The target was a lumazine-binding protein.

Target sequence: MEIDAISRALQIYFDVMYECDLEKFDLVFHPTSSLFTMKDGELSVRPFARYRSEIAARTPPKSVSQPRMDAILQIAVLSPEIAFAQVRVRLFEKVFIDNLNLLKFDGRWMIVAKIFHHARTIAAA

Starting binder sequence: NFEPTPEQKKMIEELERVAKESKNPEARAAAKIALKNIPKLLRMDPVEAARLQKKEFKKAGLTPEGTKGVTIIFQKYNYF

Predicted structure:
């Protein structure tokens, strides 16, 4: 049951990345969430409001019918309210692996942390 | 006194190629507008730069469809 619910939330997340849809973003990202990565040894942090403004300003992969490479790589359910997911997402020529930490709020699984890695670049055709 | 980074130079080269070689007149015009604004755009917050760029395209009578290749180039080099 929880894996199915988490998988549905992850499908919404994939659609957010592909469409840049803010209503879907708000369904899956909790307002307290932040994104984290390391780039050249330096911490990068994007709080919810900042990330939401970036999504709003992006030209979505859907606009050019980009072939998707979405995948759920791992789901670990730690408790009825705490989970981890590892996923793959393509944004144009870049492929990312995202580690997503999720909490359940009022019956809904929402992302509270995303730690991501630029795994590879696909050659342009 | 703006000195572009190596990645910013690569973005500029892509925009110059579009301005010169694209078969889409709107894409050529959008690339030229982007190039004119490069010193300003690259000193701004990237989200605000993207908004300004789209505003300038609309002011020039260009469509989102005709300009999306240029906005993707800018986005590719200015996020993360």
């Amino acid at each position: 049951m929880e894996i199915d619910a988490i998988s549905r939330a992850l499908q919404i997340y994939f659609d957010v990345m592909y469409e840049c849809d803010l209503e879907k973003f708000d369904l899956v990202f909790h307002p307290t969430s932040s994104l984290f990565t390391m780039k050249d040894g330096e911490l990068s942090v994007r709080p919810f409001a900042r990330y939401r403004s970036e999504i709003a300003a992006r030209t979505p992969p859907k606009s050019v019918s980009q072939p998707r490479m979405d995948a759920i790589l791992q789901i670990a359910v730690l408790s009825p309210e705490i989970a981890f997911a590892q996923v793959r997402v393509r944004l144009f020529e870049k492929v990312f692996i995202d580690n997503l930490n999720l909490l359940k709020f009022d019956g809904r699984w929402m992302i509270v942390a995303k730690i991501f890695h630029h795994a590879r670049t696909i050659a342009a055709a | 006194n703006f000195e572009p980074t190596p990645e910013q130079k690569k973005m500029i080269e892509e925009l110059e190629r579009v301005a010169k070689e694209s078969k889409n007149p709107e894409a050529r015009a959008a690339a030229k507008i982007a190039l004119k604004n490069i010193p300003k755009l690259l000193r701004m917050d990237p989200v605000e730069a993207a908004r300004l760029q789209k505003k300038e395209f609309k002011k020039a009578g260009l469509t989102p469809e005709g300009t999306k290749g240029v906005t993707i180039i800018f986005q590719k080099y200015n996020y993360f």

Every structure and binding outcome described here was predicted by computation, and none was measured.

The first candidate, F80H, was predicted to bind far more weakly than its parent, the starting binder. F80, the binder's last residue, had only grazed target R46 and R58, yet histidine left the complex without a reliable pose. Such light contacts did not explain so large a loss.

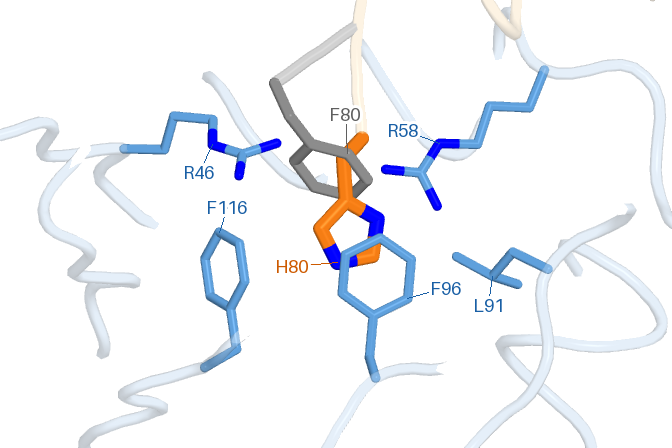
F80H laid onto the parent's pose, with the old side chain in gray, the new one in orange and target residues, including R46 and R58, in blue. Throughout, dashed lines are the polar contacts of just the one model drawn; a bond that most other predictions lack is treated as absent in the text.

In our computational screen, K54Y with Q75D was predicted to weaken binding severely. In the parent, K54 on helix 3 hydrogen-bonded to the backbone of target A57, while Q75 on helix 4 lay against target R58 and hydrogen-bonded to the backbone of T59. The candidate could not be placed with confidence, and either mutation might have been responsible.

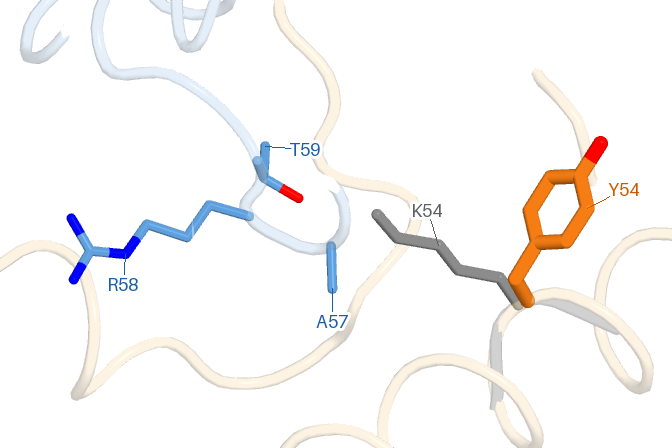
K54Y laid onto the parent's pose, beside target A57, R58 and T59.

According to the prediction, the Q75N variant bound far worse than the parent. Asparagine keeps the amide but is one methylene shorter, so it may have fallen short of the target's T59 backbone. No dependable pose emerged to confirm this.

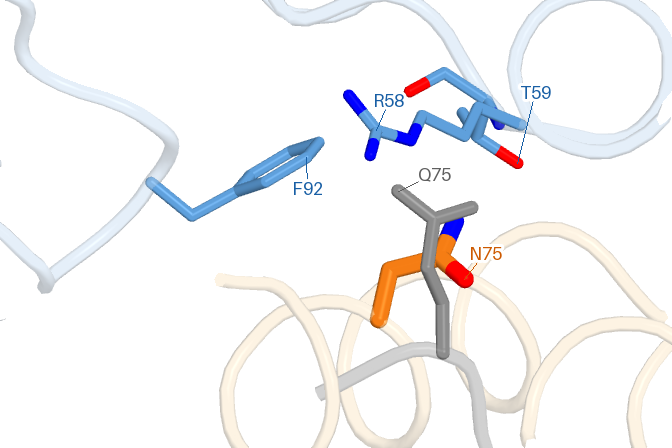
Q75N with target R58, T59 and F92.

Against the parent, Q75K also came out far weaker in the calculation, with no settled binding mode. Lysine has the length that asparagine lacks, but it would bring a positive charge alongside target R58. The site seemed to need both glutamine's reach and its neutral amide.

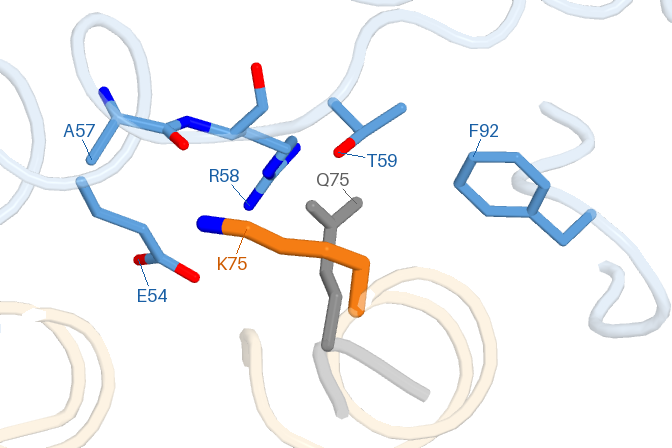
Q75K with target E54, A57, R58, T59 and F92.

Our screen predicted that D45Y would weaken binding sharply. D45, in the binder loop before helix 3, had formed a salt bridge with target R50. Tyrosine cannot supply that negative charge, which may be why the candidate found no convincing position on the target.

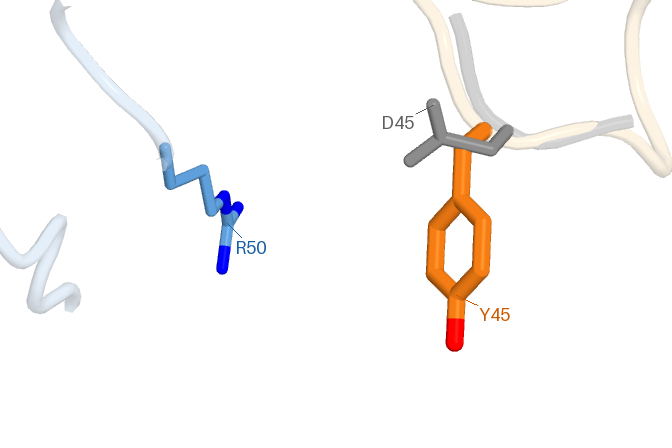
D45Y beside target R50.

The G69H variant was predicted to bind better than the parent, and it became the new parent. Glycine at this helix 4 position had made no consistent contact, and histidine only brushed target V64. That touch explained little, although replacing a flexible glycine may also have steadied the helix.

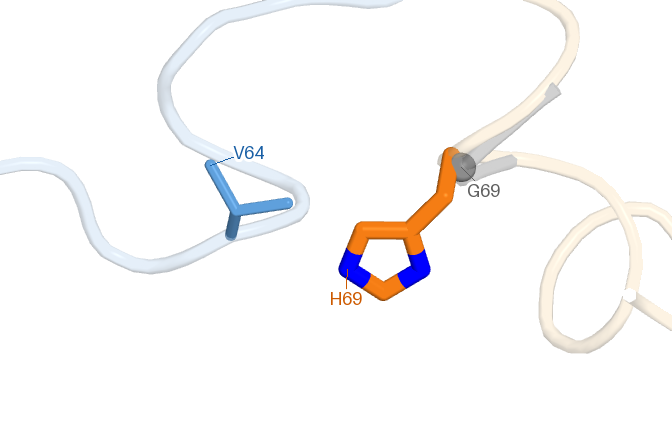
G69H beside target V64.

Relative to this parent, K76N with F80H was computed to be far weaker. K76 on binder helix 4 had rested against target E93 and formed a salt bridge with it, while F80 lightly touched target R46. The candidate had no trustworthy pose, and the cost of losing the charge could not be separated from that of changing the ring.

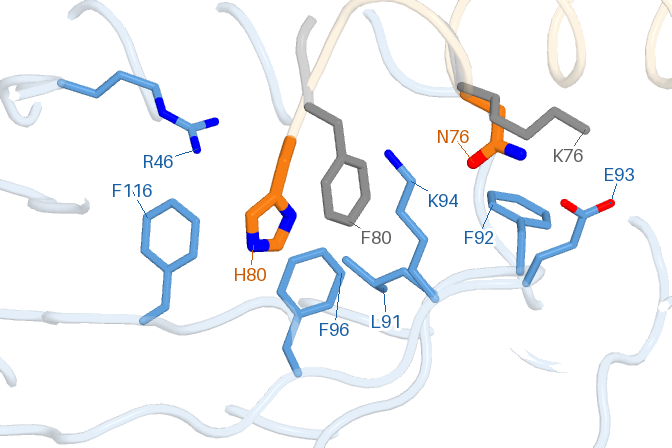
K76N and F80H laid onto the parent's pose, with target residues including R46, E93 and F116.

In the screen, F80H alone was predicted to weaken the G69H parent drastically. The binder's placement became uncertain even with K76 intact, so F80H was sufficient for a large loss. The slight contact with target R46 again offered little explanation, though the position appeared to prefer a hydrophobic ring to a smaller, polar one.

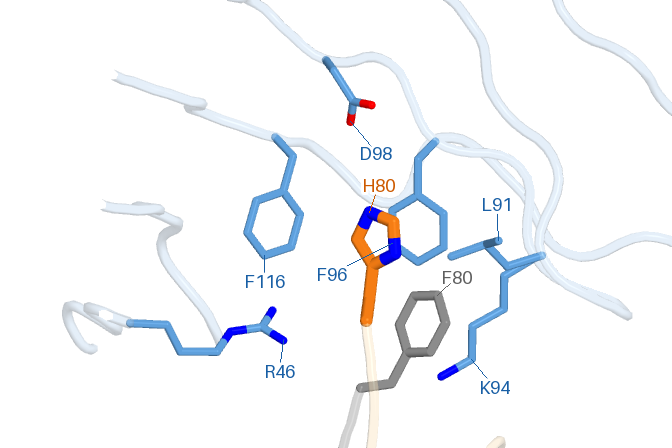
F80H laid onto the parent's pose, with target residues including R46, L91, F96 and F116.

By the prediction, the candidate carrying K68R and I72L bound worse than the parent. On binder helix 4, K68 had leaned on target S63 and V64 and hydrogen-bonded to the S63 backbone. Arginine lay against target T59 and S63 without that bond, while leucine kept isoleucine's contacts with target T59 and F92. The salt bridge from binder K76 to target E93 also disappeared. The lost polar contacts probably mattered, but neither mutation was tested alone.

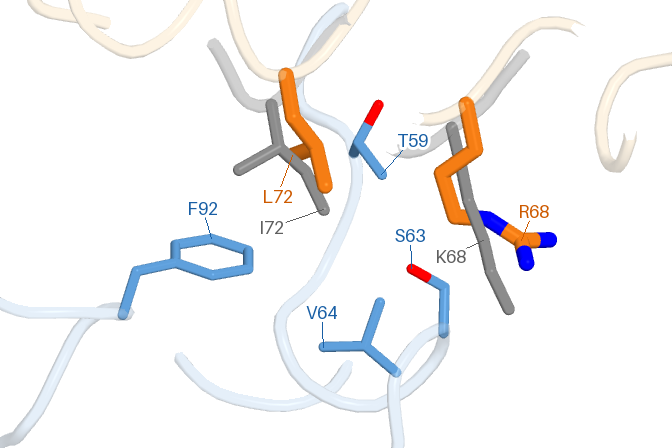
K68R and I72L with target T59, S63, V64 and F92.

Compared with the parent, Q75R with K76L was far weaker in predicted binding and gave no credible pose. Arginine replaced the amide that had bonded to the target's T59 backbone and would have put a like charge near R58, while leucine could not form a salt bridge with target E93. Either change could have done the damage.

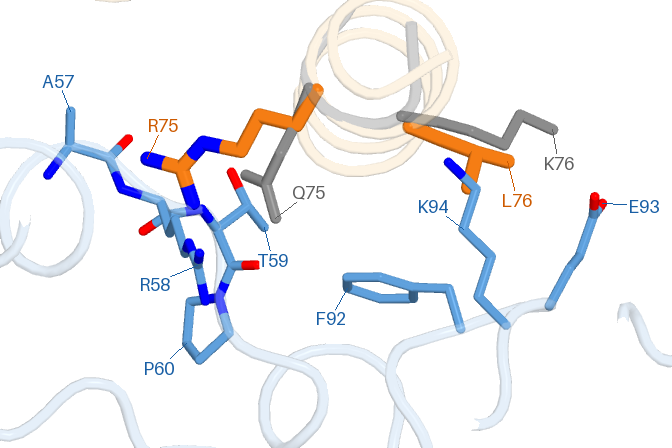
Q75R and K76L laid onto the parent's pose, with target residues including R58, T59 and E93.

In our screen, T71L with N78T was predicted to strengthen binding, and both helix 4 mutations were carried forward. Binder T71 had hydrogen-bonded to target T59, which leucine merely skimmed, and position 78 made no lasting contact before or after. That hydrogen bond was evidently dispensable, but the contacts did not account for the gain. Leucine's greater helix propensity might have helped, although the two mutations were never separated.

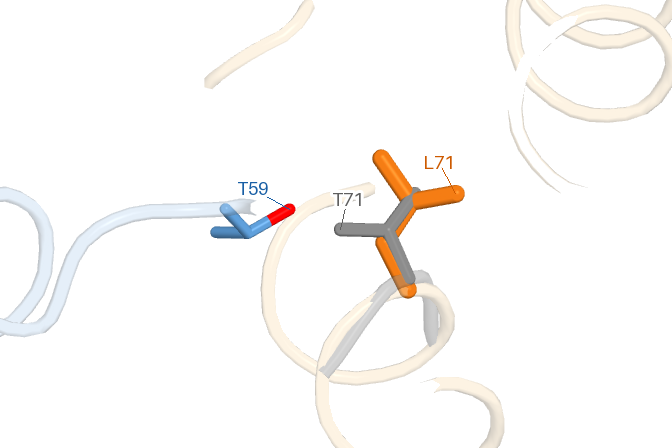
T71L beside target T59.

According to the prediction, the Y77F variant bound about as well as the parent, and it was not kept. Neither ring at this helix 4 position engaged the target steadily, so the hydroxyl seemed to matter little. Binder H69 lost its contact with target V64 at no apparent cost.

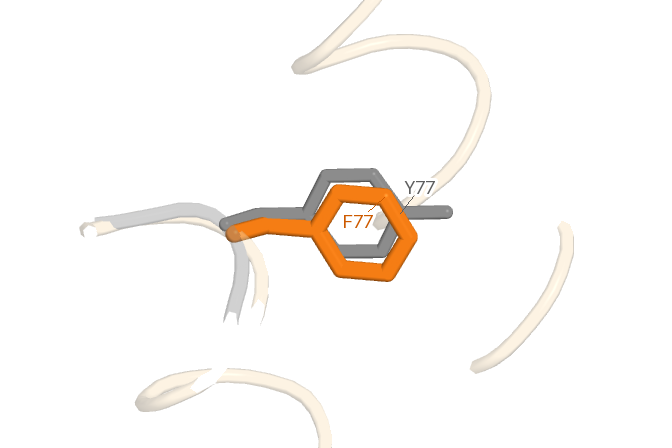
Y77F, with no target residue near enough to be drawn.

Set against the parent, P46F was predicted to bind more strongly, and it became the next parent. Proline at the start of binder helix 3 had scarcely reached target R50, whereas phenylalanine packed against target A57 and R58, whose methyl group and long side chain can both suit an aromatic ring. Binder V47 exchanged target R50 for A57. Binder Y79 gained packing and a hydrogen bond with target E54 but lost a backbone hydrogen bond to target R46, and binder F80 left target E54. The benefit may have come from both the new ring and this rearrangement.

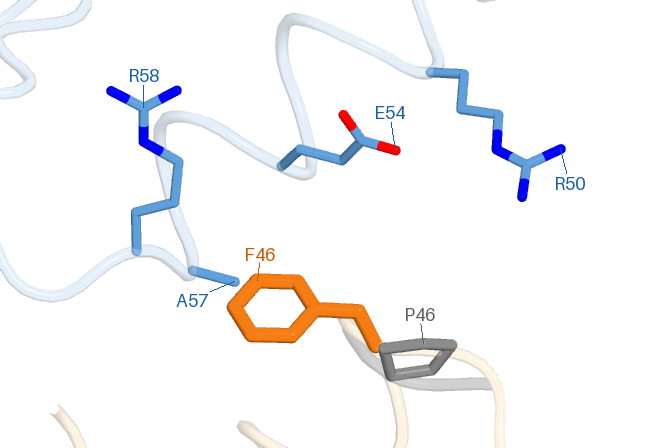
P46F with target R50, E54, A57 and R58.

The screen predicted that Y79P would weaken binding. In the parent's C-terminal loop, Y79 hydrogen-bonded to target E54 and R58, nestled against both and against L91, and made a backbone hydrogen bond to target K94. Proline, with no aromatic ring, hydroxyl or backbone NH, contacted only target K39. Binder F80 also came away from target K39 and S44, and a new contact between binder K76 and target F92 apparently did not compensate.

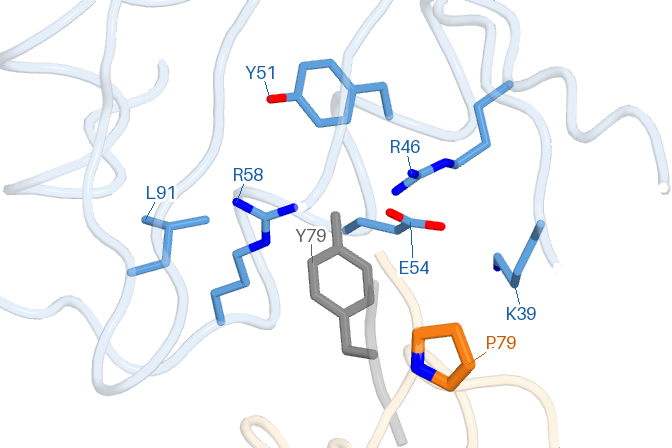
Y79P with target residues including K39, E54, R58 and L91.

As modelled, the K76D variant bound worse than the parent. The backbone hydrogen bond to target K94 survived, but the packing and salt bridge with target E93 gave way to two neighbouring negative charges. That reversal was the likeliest cause, though binder F80 also lost touch with target S44.

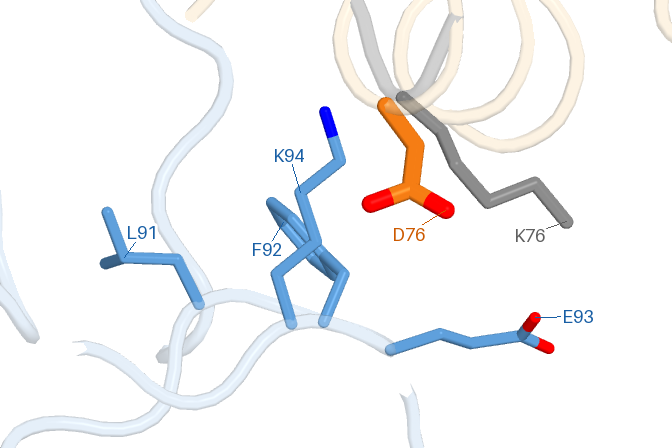
K76D with target L91, F92, E93 and K94.

Next to the parent, K68Y was computed to be weaker. Like arginine earlier, tyrosine settled against target T59 and S63, giving up lysine's contact with V64 and its hydrogen bond to the S63 backbone. Binder F80 withdrew from target T37 and S44, while binder Y79 picked up target R46. Lysine's slim chain and terminal amine seemed better suited to reaching that backbone.

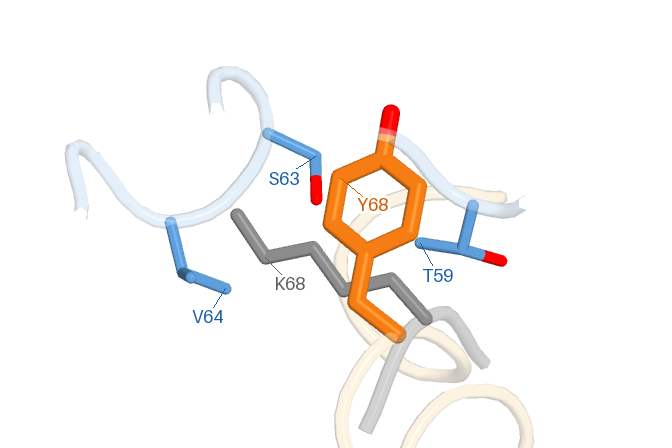
K68Y with target T59, S63 and V64.

The best design overall carried P46F, G69H, T71L and N78T. It was predicted to bind far better than the starting binder, with a confidently modelled interface.

Final binder sequence: NFEPTPEQKKMIEELERVAKESKNPEARAAAKIALKNIPKLLRMDFVEAARLQKKEFKKAGLTPEGTKHVLIIFQKYTYF

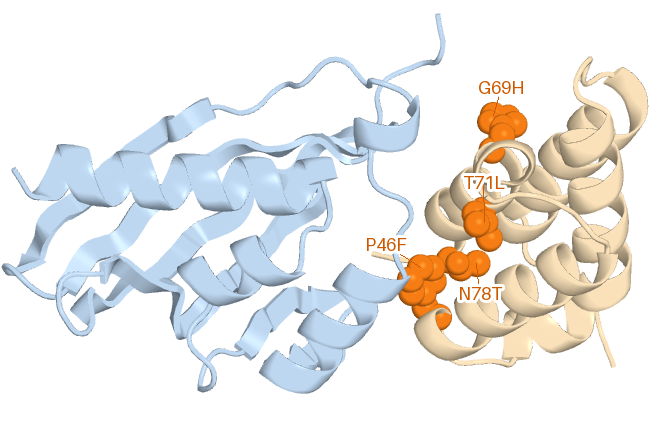
The whole final complex, with the target in pale blue, the binder in pale orange and the side chains of P46F, G69H, T71L and N78T as orange spheres.

Taken together, the predictions favored a binder that offered hydrogen-bond donors to the target's exposed backbone: K54 to A57, Q75 to T59 and K68 to S63. They also favored complementary charges, with an acid at binder position 45 for target R50 and a lysine at 76 for target E93. Hydrophobic packing came from an aromatic ring at binder position 46 against target A57 and R58, from V47 against target S53, E54 and A57, and from I72 against target T59 and F92. At the binder's tail they preferred a tyrosine at 79, bonded to target E54 and R58, and a phenylalanine at 80, which ended up among target T37, K39, S44, R46 and F116. Histidine at 69 and the L71 and T78 pair were favored too, for reasons the contacts left unclear.

The predictions argued most strongly against shortening or charging binder Q75, replacing D45 with tyrosine, or putting histidine at 80, however lightly that phenylalanine had first appeared to touch the target. An acid at 76, a proline at 79 and a tyrosine at 68 carried smaller but clear predicted costs.